# Antibody swaps against indole-3-glycerol phosphate synthase

The target was indole-3-glycerol phosphate synthase (trpC) from Aeropyrum pernix.

Target sequence: MRDSFLQKAIASAKDRTSLLEEIAGNCSPKPGRPSLSSSIREWVYRVGGAVIAEYKRCSPSAGAISTLDPVSYVQATRDASAAYSVLTEPNWFCGSIELIPYFARYKPVLAKDFIVSETQIRIAACMGASAALLIMEALTPRELQELAAAASRYGVEVLVETPDASHAVEASRLAPGSIIGVNSRDLKTLRVDYEAMLREVSKAREQLPGEVILVAESGIDSPDKALKAFKAGAQAILVGTAFMKNPQLREKILAELLQIP

Starting Fv, numbered sequentially along each chain: VH: EVQLVQSGAEVKKPGESLKISCKGSGYSFTSYWIEWVRQMPGKGLEWMGEIDPSDSYTKYEKNFKGQVTISADKSISTAYLQWSSLKASDTAMYYCARGTYYDLSPKYAFDIWGQGTLVTVSS VL: EIVLTQSPGTLSLSPGERATLSCRSSQSLVHDDSNTYLHWYQQKPGQAPRLLIYKVSNRDSGIPDRFSGSGSGTDFTLTISRLEPEDFAVYYCMQSTHYPLTFGGGTKVEIK

The predicted pose of the binder on its target:
Amino acid sequence: MRDSFLQKAIASAKDRTSLLEEIAGNCSPKPGRPSLSSSIREWVYRVGGAVIAEYKRCSPSAGAISTLDPVSYVQATRDASAAYSVLTEPNWFCGSIELIPYFARYKPVLAKDFIVSETQIRIAACMGASAALLIMEALTPRELQELAAAASRYGVEVLVETPDASHAVEASRLAPGSIIGVNSRDLKTLRVDYEAMLREVSKAREQLPGEVILVAESGIDSPDKALKAFKAGAQAILVGTAFMKNPQLREKILAELLQIP
Amino acid sequence: EVQLVQSGAEVKKPGESLKISCKGSGYSFTSYWIEWVRQMPGKGLEWMGEIDPSDSYTKYEKNFKGQVTISADKSISTAYLQWSSLKASDTAMYYCARGTYYDLSPKYAFDIWGQGTLVTVSS
Amino acid sequence: EIVLTQSPGTLSLSPGERATLSCRSSQSLVHDDSNTYLHWYQQKPGQAPRLLIYKVSNRDSGIPDRFSGSGSGTDFTLTISRLEPEDFAVYYCMQSTHYPLTFGGGTKVEIK
């Protein structure tokens, strides 16, 4: 098998940095951005779990996923979604920072990109994002700490994406107060391992304080898989490709959650 | 325009060193792997190895590992194939090619080829 | 390592005829991502190879409609529906699903 997509995505993000600084200028984070963590906690309290709906037009493995526009996607998803994950990476995910405002007026937005500079975080907040993704496998421990600190200065929460429970625990120590994600898709091979993700979510739940929000990512394409992720200890699930192709799936997941005692 | 331009033909003696080059232009050099392919006189194509120019990660076909060195200088968009001591059996045409990597429609094919560098090793 | 066996070794045909080239793999070329990374190249004398078909059946940019690819798993075919004078060349299949990357031995398409 060929080597890592992640290495290519990081190099591209570094090349984009000088252009981003030109675009960013002196913009300031939008005031009044809602809290991603608070929205997740509210949904967990009310229905036992939270859904983060991802707007993703393309992916490296699938190519073009959907031509569904942002307004139509929001109309189909906002009533059952705690938050949006919005791809801003342009080359493989067909994303843009300009997509953020379409979602931010309705729900907290996680800006999803290969974040390697604090400029990316500031621009996302200028556009209305409430949180930014940090990929643990893309960053040294020092870089993760520095970017998390920068996010805090801009009033931006962090979701740290991790491959397993031991990294989830380390991420919580390196970036205190962050939301922790466990990804079922190996970013180097692009393979999905849903059963491994469930095991690692369960292990992470046992080792992390209860107040740490745990998100199960990728591979969730049915209500049964969503319920199993919540039972394993995730407070939120992040669903992308499945929602882009079947917006009604989120309603099915919510209906199942409401039936859990 | 997207292209790979290789260094010129070489005539060498056994035991001499050699470094041939492959310069990419018209695209983001660090976004694609560079592949090296040997074609011995009158023979087919043989994959020798590859390099990711973004971090210099290399992969070699087992019979070429330790026989050649693949390298890149991303600051000048150039990949290299190098021998420390040539043998007469190294006489061949050497191609570099752009190995596509993940994009919206990943190919993993060699979509752009250099013109080739003929290496002749004779006493 | 994956062996790609091309047949026939030489195909002698006249312009306007249909050419059918076979490539057989010693193992499945279906990647874990569900794609099949089997490709076809054309090489004319004194020239570098040129990509024709990638991932079994996709024509590269600028490749004429007369070239088509098909197959699955271990058995693959390149078809040239009506040979033009410029199509007389050597054709190679290549797989990039598994390390090491490997080429077939080639099929020479020549004028009868």

All structures and binding outcomes here were computed rather than measured.

## Design 1: heavy Y101E and Y102W, light S28E and S96G

These swaps replaced two tyrosines in CDR-H3 and a serine each in CDR-L1 and CDR-L3. The starting antibody had no reliable placement on the target, so the old contacts were unknown. The result scored just as poorly and also lacked a dependable pose, but it was carried forward as the incumbent, the base for further swaps.

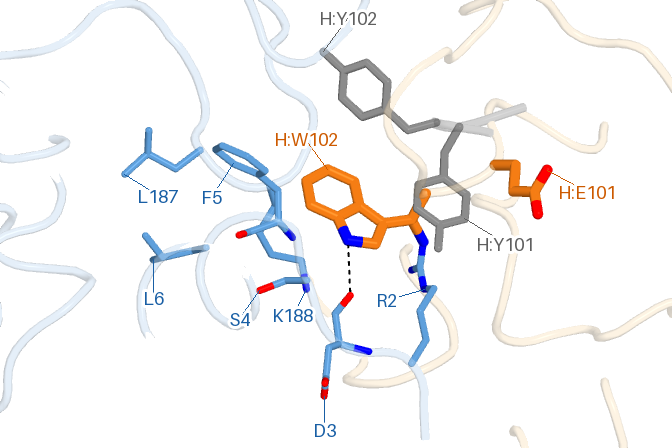
Heavy Y102W and Y101E near target Arg2 to Leu6, Leu187 and Lys188, with the old binder overlaid on the new pose (old side chains gray, new ones orange, target residues blue). Each close-up shows one of several predicted models, with close polar atoms joined by dashes; the text counts only contacts that most of the models share.

## Design 2: heavy Y57W and E101Y, light H98Y

Larger aromatics replaced three residues with no assignable contacts. The design scored as poorly as the incumbent and was dropped. Its placement was too uncertain to interpret.

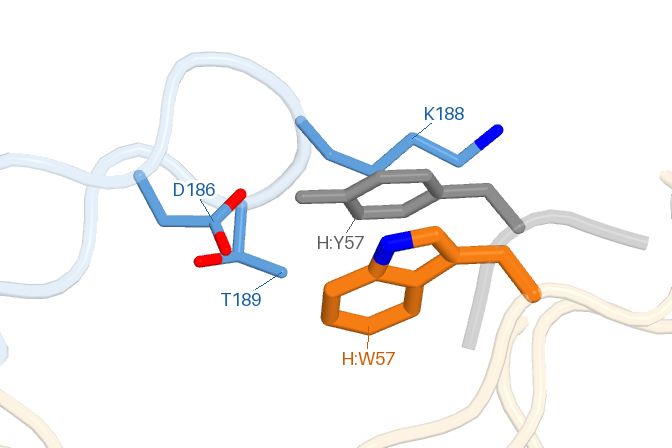
Heavy Y57W beside target Asp186, Lys188 and Thr189.

## Design 3: light E28S and K55W

Light Glu28 reverted to serine and light Lys55 in CDR-L2 became tryptophan, removing charges that had no known partners. The prediction stayed equally poor, still without a trustworthy pose, and neither swap was kept.

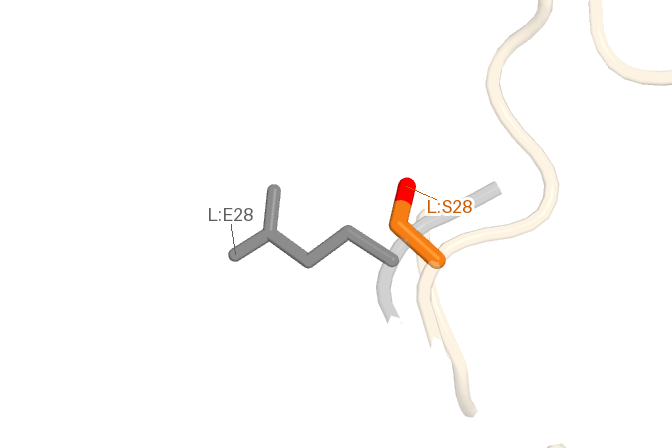
Light E28S, with no target residue close enough to draw.

## Design 4: light D33K

This swap reversed the charge of light Asp33 in CDR-L1, whose contacts were likewise unknown. By the score it was no better, and the incumbent stayed. The pose remained unresolved.

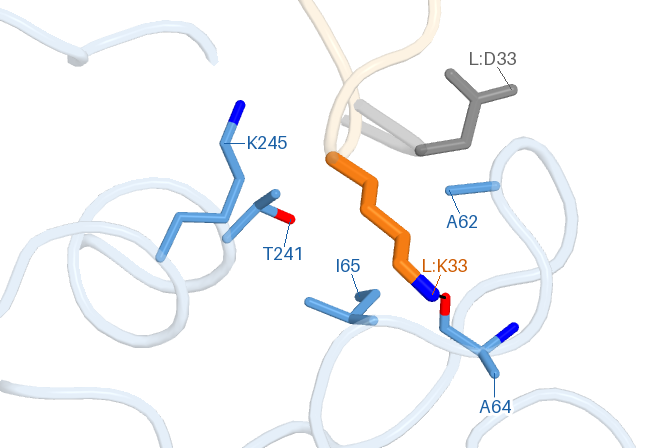
Light D33K near target Ala62, Ile65, Thr241 and Lys245, with the old binder overlaid on the new pose.

## Design 5: heavy S54D, light T97Y

Heavy Ser54 in CDR-H2 became an acid and light Thr97 in CDR-L3 an aromatic; neither had established contacts. The modelled interface improved greatly, and this became the incumbent.

A credible pose emerged. Light Tyr97 hydrogen-bonded to target Arg185, lay against Arg191 and Val192, and paired its backbone with that of Val192. Heavy Asp54 only grazed target Met1 and Arg2. Tyrosine, offering both a packing surface and a hydroxyl, looked the likelier contributor, but the swaps were not tested separately.

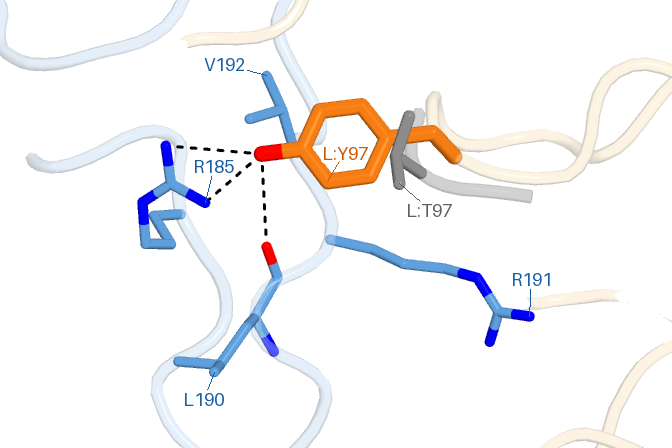
Light T97Y among target Arg185, Leu190, Arg191 and Val192.

## Design 6: light S34G and N35Y

Light Ser34 had brushed target Ala62 and Lys245, and light Asn35 had just reached target Ser61. Together the swaps were predicted to be harmful and were discarded.

Light Tyr35 rested on target Ser61 and Ala62, while the glycine stayed marginal. Heavy Trp102 changed partners, and heavy Lys59 lost its salt bridge to target Asp193. That rearrangement, or a floppier loop, may have outweighed the added packing.

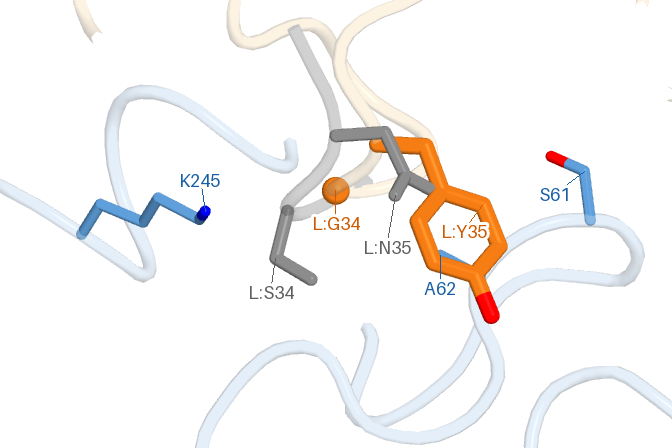
Light N35Y and S34G near target Ser61, Ala62 and Lys245.

## Design 7: heavy E101Y, light H31Y

Heavy Glu101 had no consistent partner, and light His31 only skimmed target Thr241. With tyrosine at both, the design scored about level with the incumbent and was not kept.

Heavy Tyr101 stayed unengaged. Light Tyr31 packed against target Asp221, Ala242, Asn246 and Leu249, hydrogen-bonding to Asn246 and the Ala242 backbone. Salt bridges to target Lys56 and Asp193 disappeared, possibly cancelling the gain.

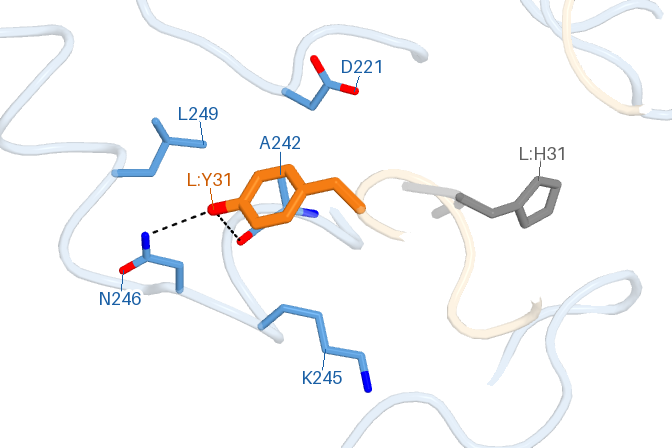
Light H31Y near target Asp221, Ala242, Asn246 and Leu249, with the old binder overlaid on the new pose.

## Design 8: heavy L104S

Heavy Leu104 in CDR-H3 had sat against target Phe5 and Trp92. The serine version was superior by the score and became the incumbent.

The serine held no lasting contact itself. However, heavy Trp102 left target Arg2 and Asp3 and gained Pro60 and Leu190, and heavy Lys107 hydrogen-bonded to the target Ser61 backbone. Shedding the leucine probably let the loop settle better, even at the cost of hydrophobic contact.

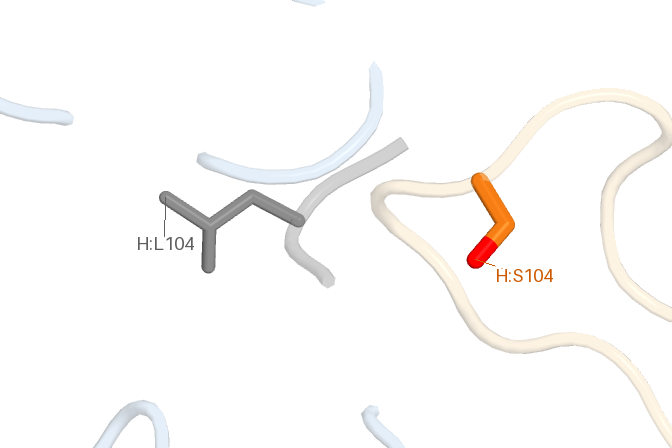
Heavy L104S, with the old binder overlaid on the new pose and no target residue close enough to draw.

## Design 9: heavy E101Y

Heavy Glu101 by now formed a salt bridge with target Arg2. Replacing it was predicted to be harmless but no real gain, so glutamate stayed.

The tyrosine packed against target Arg2, Lys188 and Thr189, hydrogen-bonding to the backbone of the latter pair. Target Arg2 gained a salt bridge with heavy Asp103 and lost one with heavy Asp52, suggesting a roughly even trade.

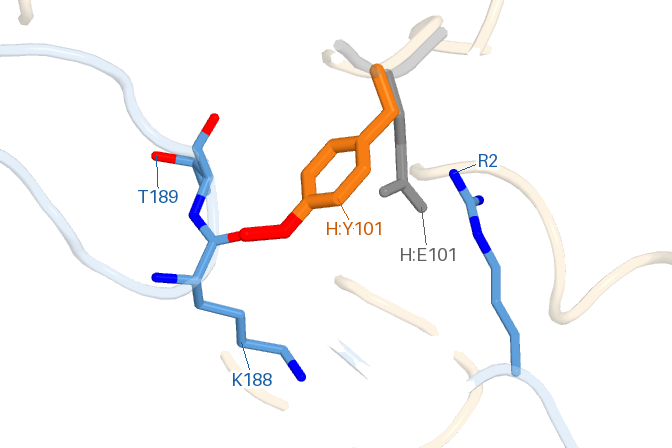
Heavy E101Y beside target Arg2, Lys188 and Thr189.

## Design 10: heavy T30Y, light Y97T

Heavy Thr30 had lightly touched target Arg2, while light Tyr97 engaged target Arg185, Arg191 and Val192. The modelled interface deteriorated, and both swaps were dropped.

Heavy Tyr30 hydrogen-bonded through its backbone to target Arg2. Light Thr97 preserved the backbone pairing with target Val192 but lost the packing and the Arg185 bond. This again pointed to the value of light Tyr97, without isolating it.

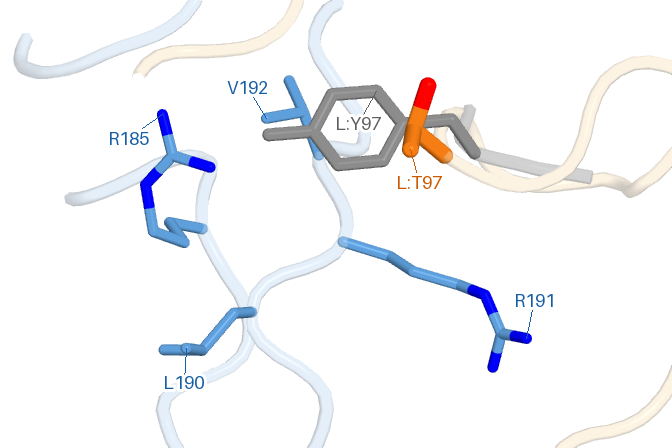
Light Y97T among target Arg185, Leu190, Arg191 and Val192.

## Design 11: light S34E

Light Ser34 had made only glancing contact with target Lys245. Glutamate left the score essentially unchanged and was not adopted. It lay against target Ile65 and Lys245 without a salt bridge, so the packing perhaps only repaid the cost of partly burying a charge.

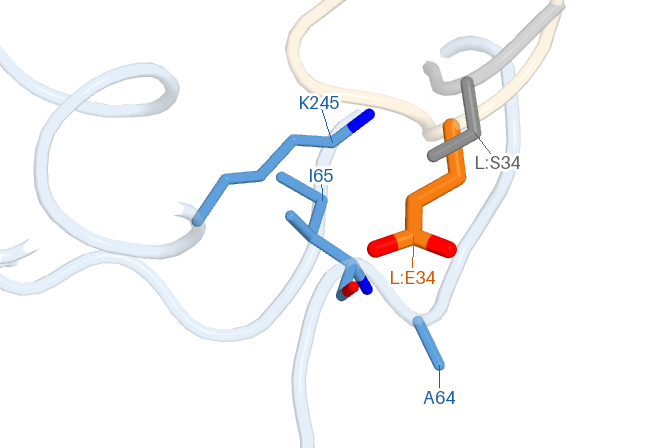
Light S34E near target Ala64, Ile65 and Lys245.

## Design 12: light D33E

Light Asp33 had hydrogen-bonded to target Ser61 and leaned on Ser61 and Ala62. Lengthening it by one methylene was predicted to be helpful, giving a new incumbent.

Light Glu33 formed a salt bridge with target Lys56, packed against Ile65 and Thr241, and hydrogen-bonded to Thr241 and, through its own backbone, Lys245. Light Asp32 took over target Ser61 and Ala62. The extra reach apparently gave each acid its own polar site.

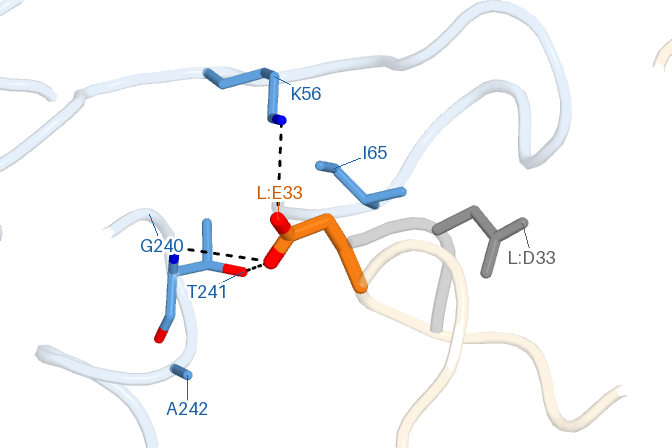
Light D33E near target Lys56, Ile65 and Thr241, with the old binder overlaid on the new pose.

## Design 13: light G96W

Light Gly96 had used its backbone to hydrogen-bond to target Arg191. Tryptophan scored far below the incumbent and was rejected.

The ring pressed against target Arg191, but the hydrogen bond vanished, as did those from heavy Lys107 and Tyr108 to the target backbone at Ser61 and Thr189. Its bulk probably disturbed the neighbouring CDR-H3.

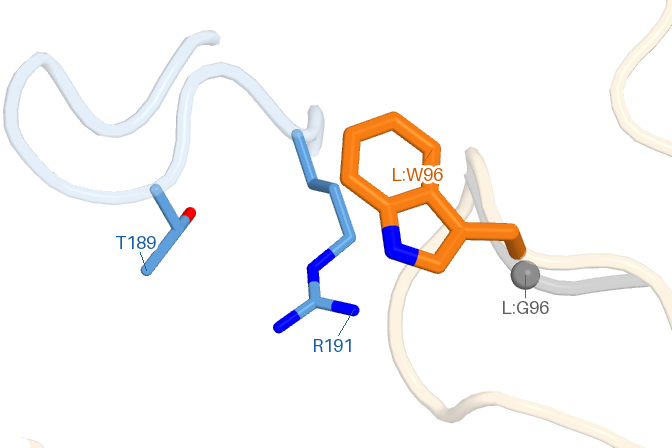
Light G96W beside target Thr189 and Arg191.

## Design 14: heavy E101Y, light E33D and S34E

Heavy Glu101 had paired with target Arg2 and light Glu33 with target Lys56, while light Ser34 made only faint contacts. The combination scored about the same, leaving the incumbent in place.

Heavy Tyr101 rested on target Arg2, and light Asp33 returned to target Ser61 and Ala62. New salt bridges, from light Glu34 to target Lys245 and light Asp32 to target Lys56, may have offset those lost.

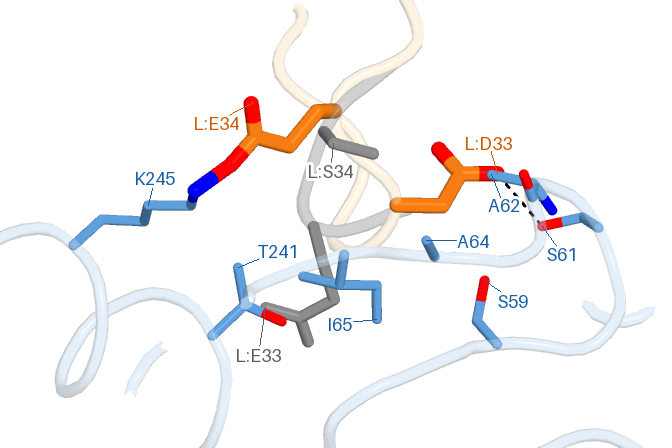
Light E33D and S34E near target Ser61, Ala62, Ile65, Thr241 and Lys245.

## Design 15: heavy E101Y

Heavy Glu101, still paired with target Arg2, was swapped alone, now with light Glu33 present. The result was inferior by the score and was dropped.

The tyrosine lay against target Arg2 and hydrogen-bonded to the backbone of Asp3 and Ser4, while heavy Trp33 and Asp52 lost their packing against target Lys188. Since the same swap was neutral in design 9, its cost seemed to depend on the surrounding interface.

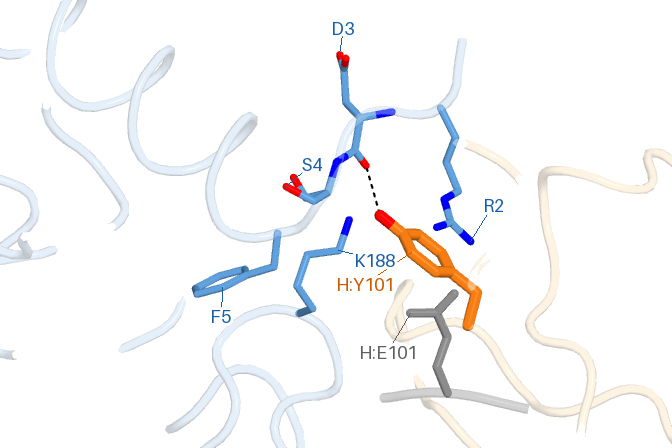
Heavy E101Y near target Arg2, Asp3, Ser4, Phe5 and Lys188.

## Design 16: heavy E101Y, light S34E

Heavy Glu101 had its salt bridge to target Arg2, and light Ser34 skirted target Ala62, Ala64, Ile65 and Lys245. With both replaced, the modelled interface deteriorated sharply, and the incumbent stayed.

Light Glu34 bridged to target Lys245, but heavy Tyr101 found no stable partner and heavy Trp102 left target Phe5. Design 14 differed only in having light Asp33, so adjacent glutamates may have been harder to accommodate in this background.

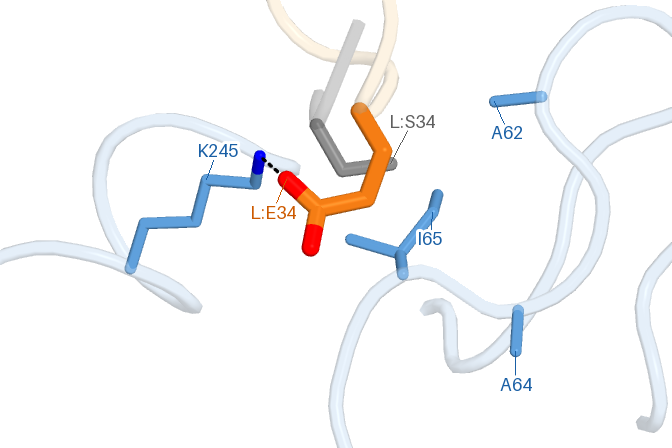
Light S34E near target Ala62, Ala64, Ile65 and Lys245.

## Design 17: light E28S

Light Glu28 had no persistent contact with the target. The serine version scored below the incumbent and was not kept.

Serine made no lasting contact either, yet the pose shifted, with packing lost between heavy Asp52 and target Lys188 and between heavy Trp102 and target Phe5. Local contacts did not explain this; a longer-range charge effect was one possibility.

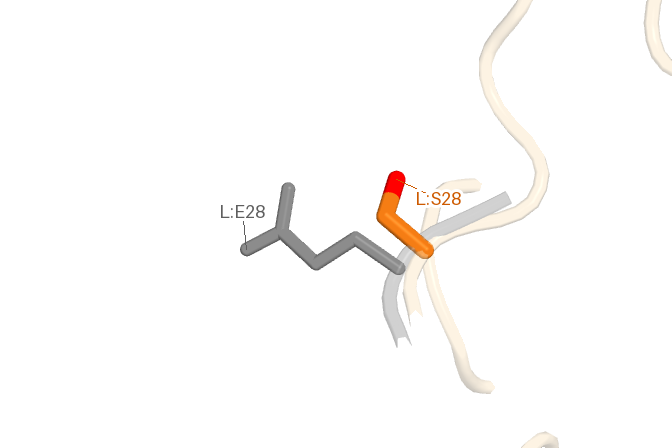
Light E28S, with no target residue near enough to show.

## The best design and what the target wants

Design 12 was best overall, scoring far above the start, with a moderately confident predicted interface. It carried heavy S54D, Y101E, Y102W and L104S, and light S28E, D33E, S96G and T97Y.

Final sequence: VH: EVQLVQSGAEVKKPGESLKISCKGSGYSFTSYWIEWVRQMPGKGLEWMGEIDPDDSYTKYEKNFKGQVTISADKSISTAYLQWSSLKASDTAMYYCARGTEWDSSPKYAFDIWGQGTLVTVSS VL: EIVLTQSPGTLSLSPGERATLSCRSSQELVHDESNTYLHWYQQKPGQAPRLLIYKVSNRDSGIPDRFSGSGSGTDFTLTISRLEPEDFAVYYCMQGYHYPLTFGGGTKVEIK

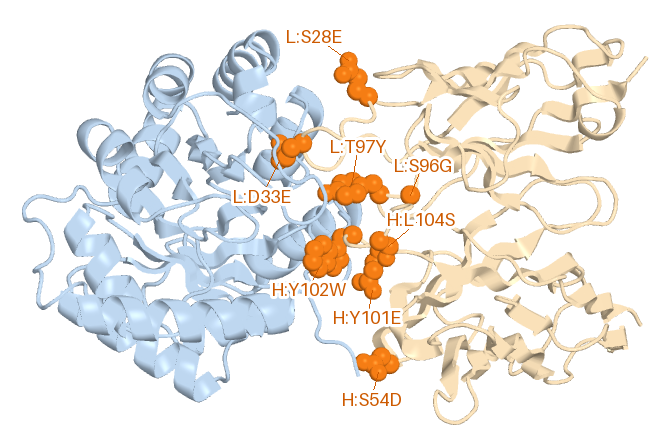
The whole final complex, with the target pale blue, the binder pale orange and side chains changed from the start as orange spheres.

The predictions favored acids facing the target's basic residues: light Glu33 at target Lys56, heavy Glu101 and Asp52 at target Arg2, heavy Asp52 and Asp55 at target Lys188, heavy Glu50 at target Arg191, and heavy Asp103 at target Lys8. Of these, only light 33 and heavy 101 were varied.

They also favored aromatics along the target's Arg185 to Asp193 loop, notably light Tyr97, alongside the unchanged light Tyr99 and heavy Trp33, Tyr57 and Tyr108. Heavy Trp102 spanned target Phe5, Pro60, Ser61 and Leu190, though its contribution was never isolated.

Small residues were preferred at light 96 and heavy 104, and glutamate at light 28. The predictions argued against bulk at those small positions, the light S34G and N35Y pair, and heavy Tyr101 alongside light Glu33. Extra contacts at one position often brought no predicted gain when others were lost elsewhere.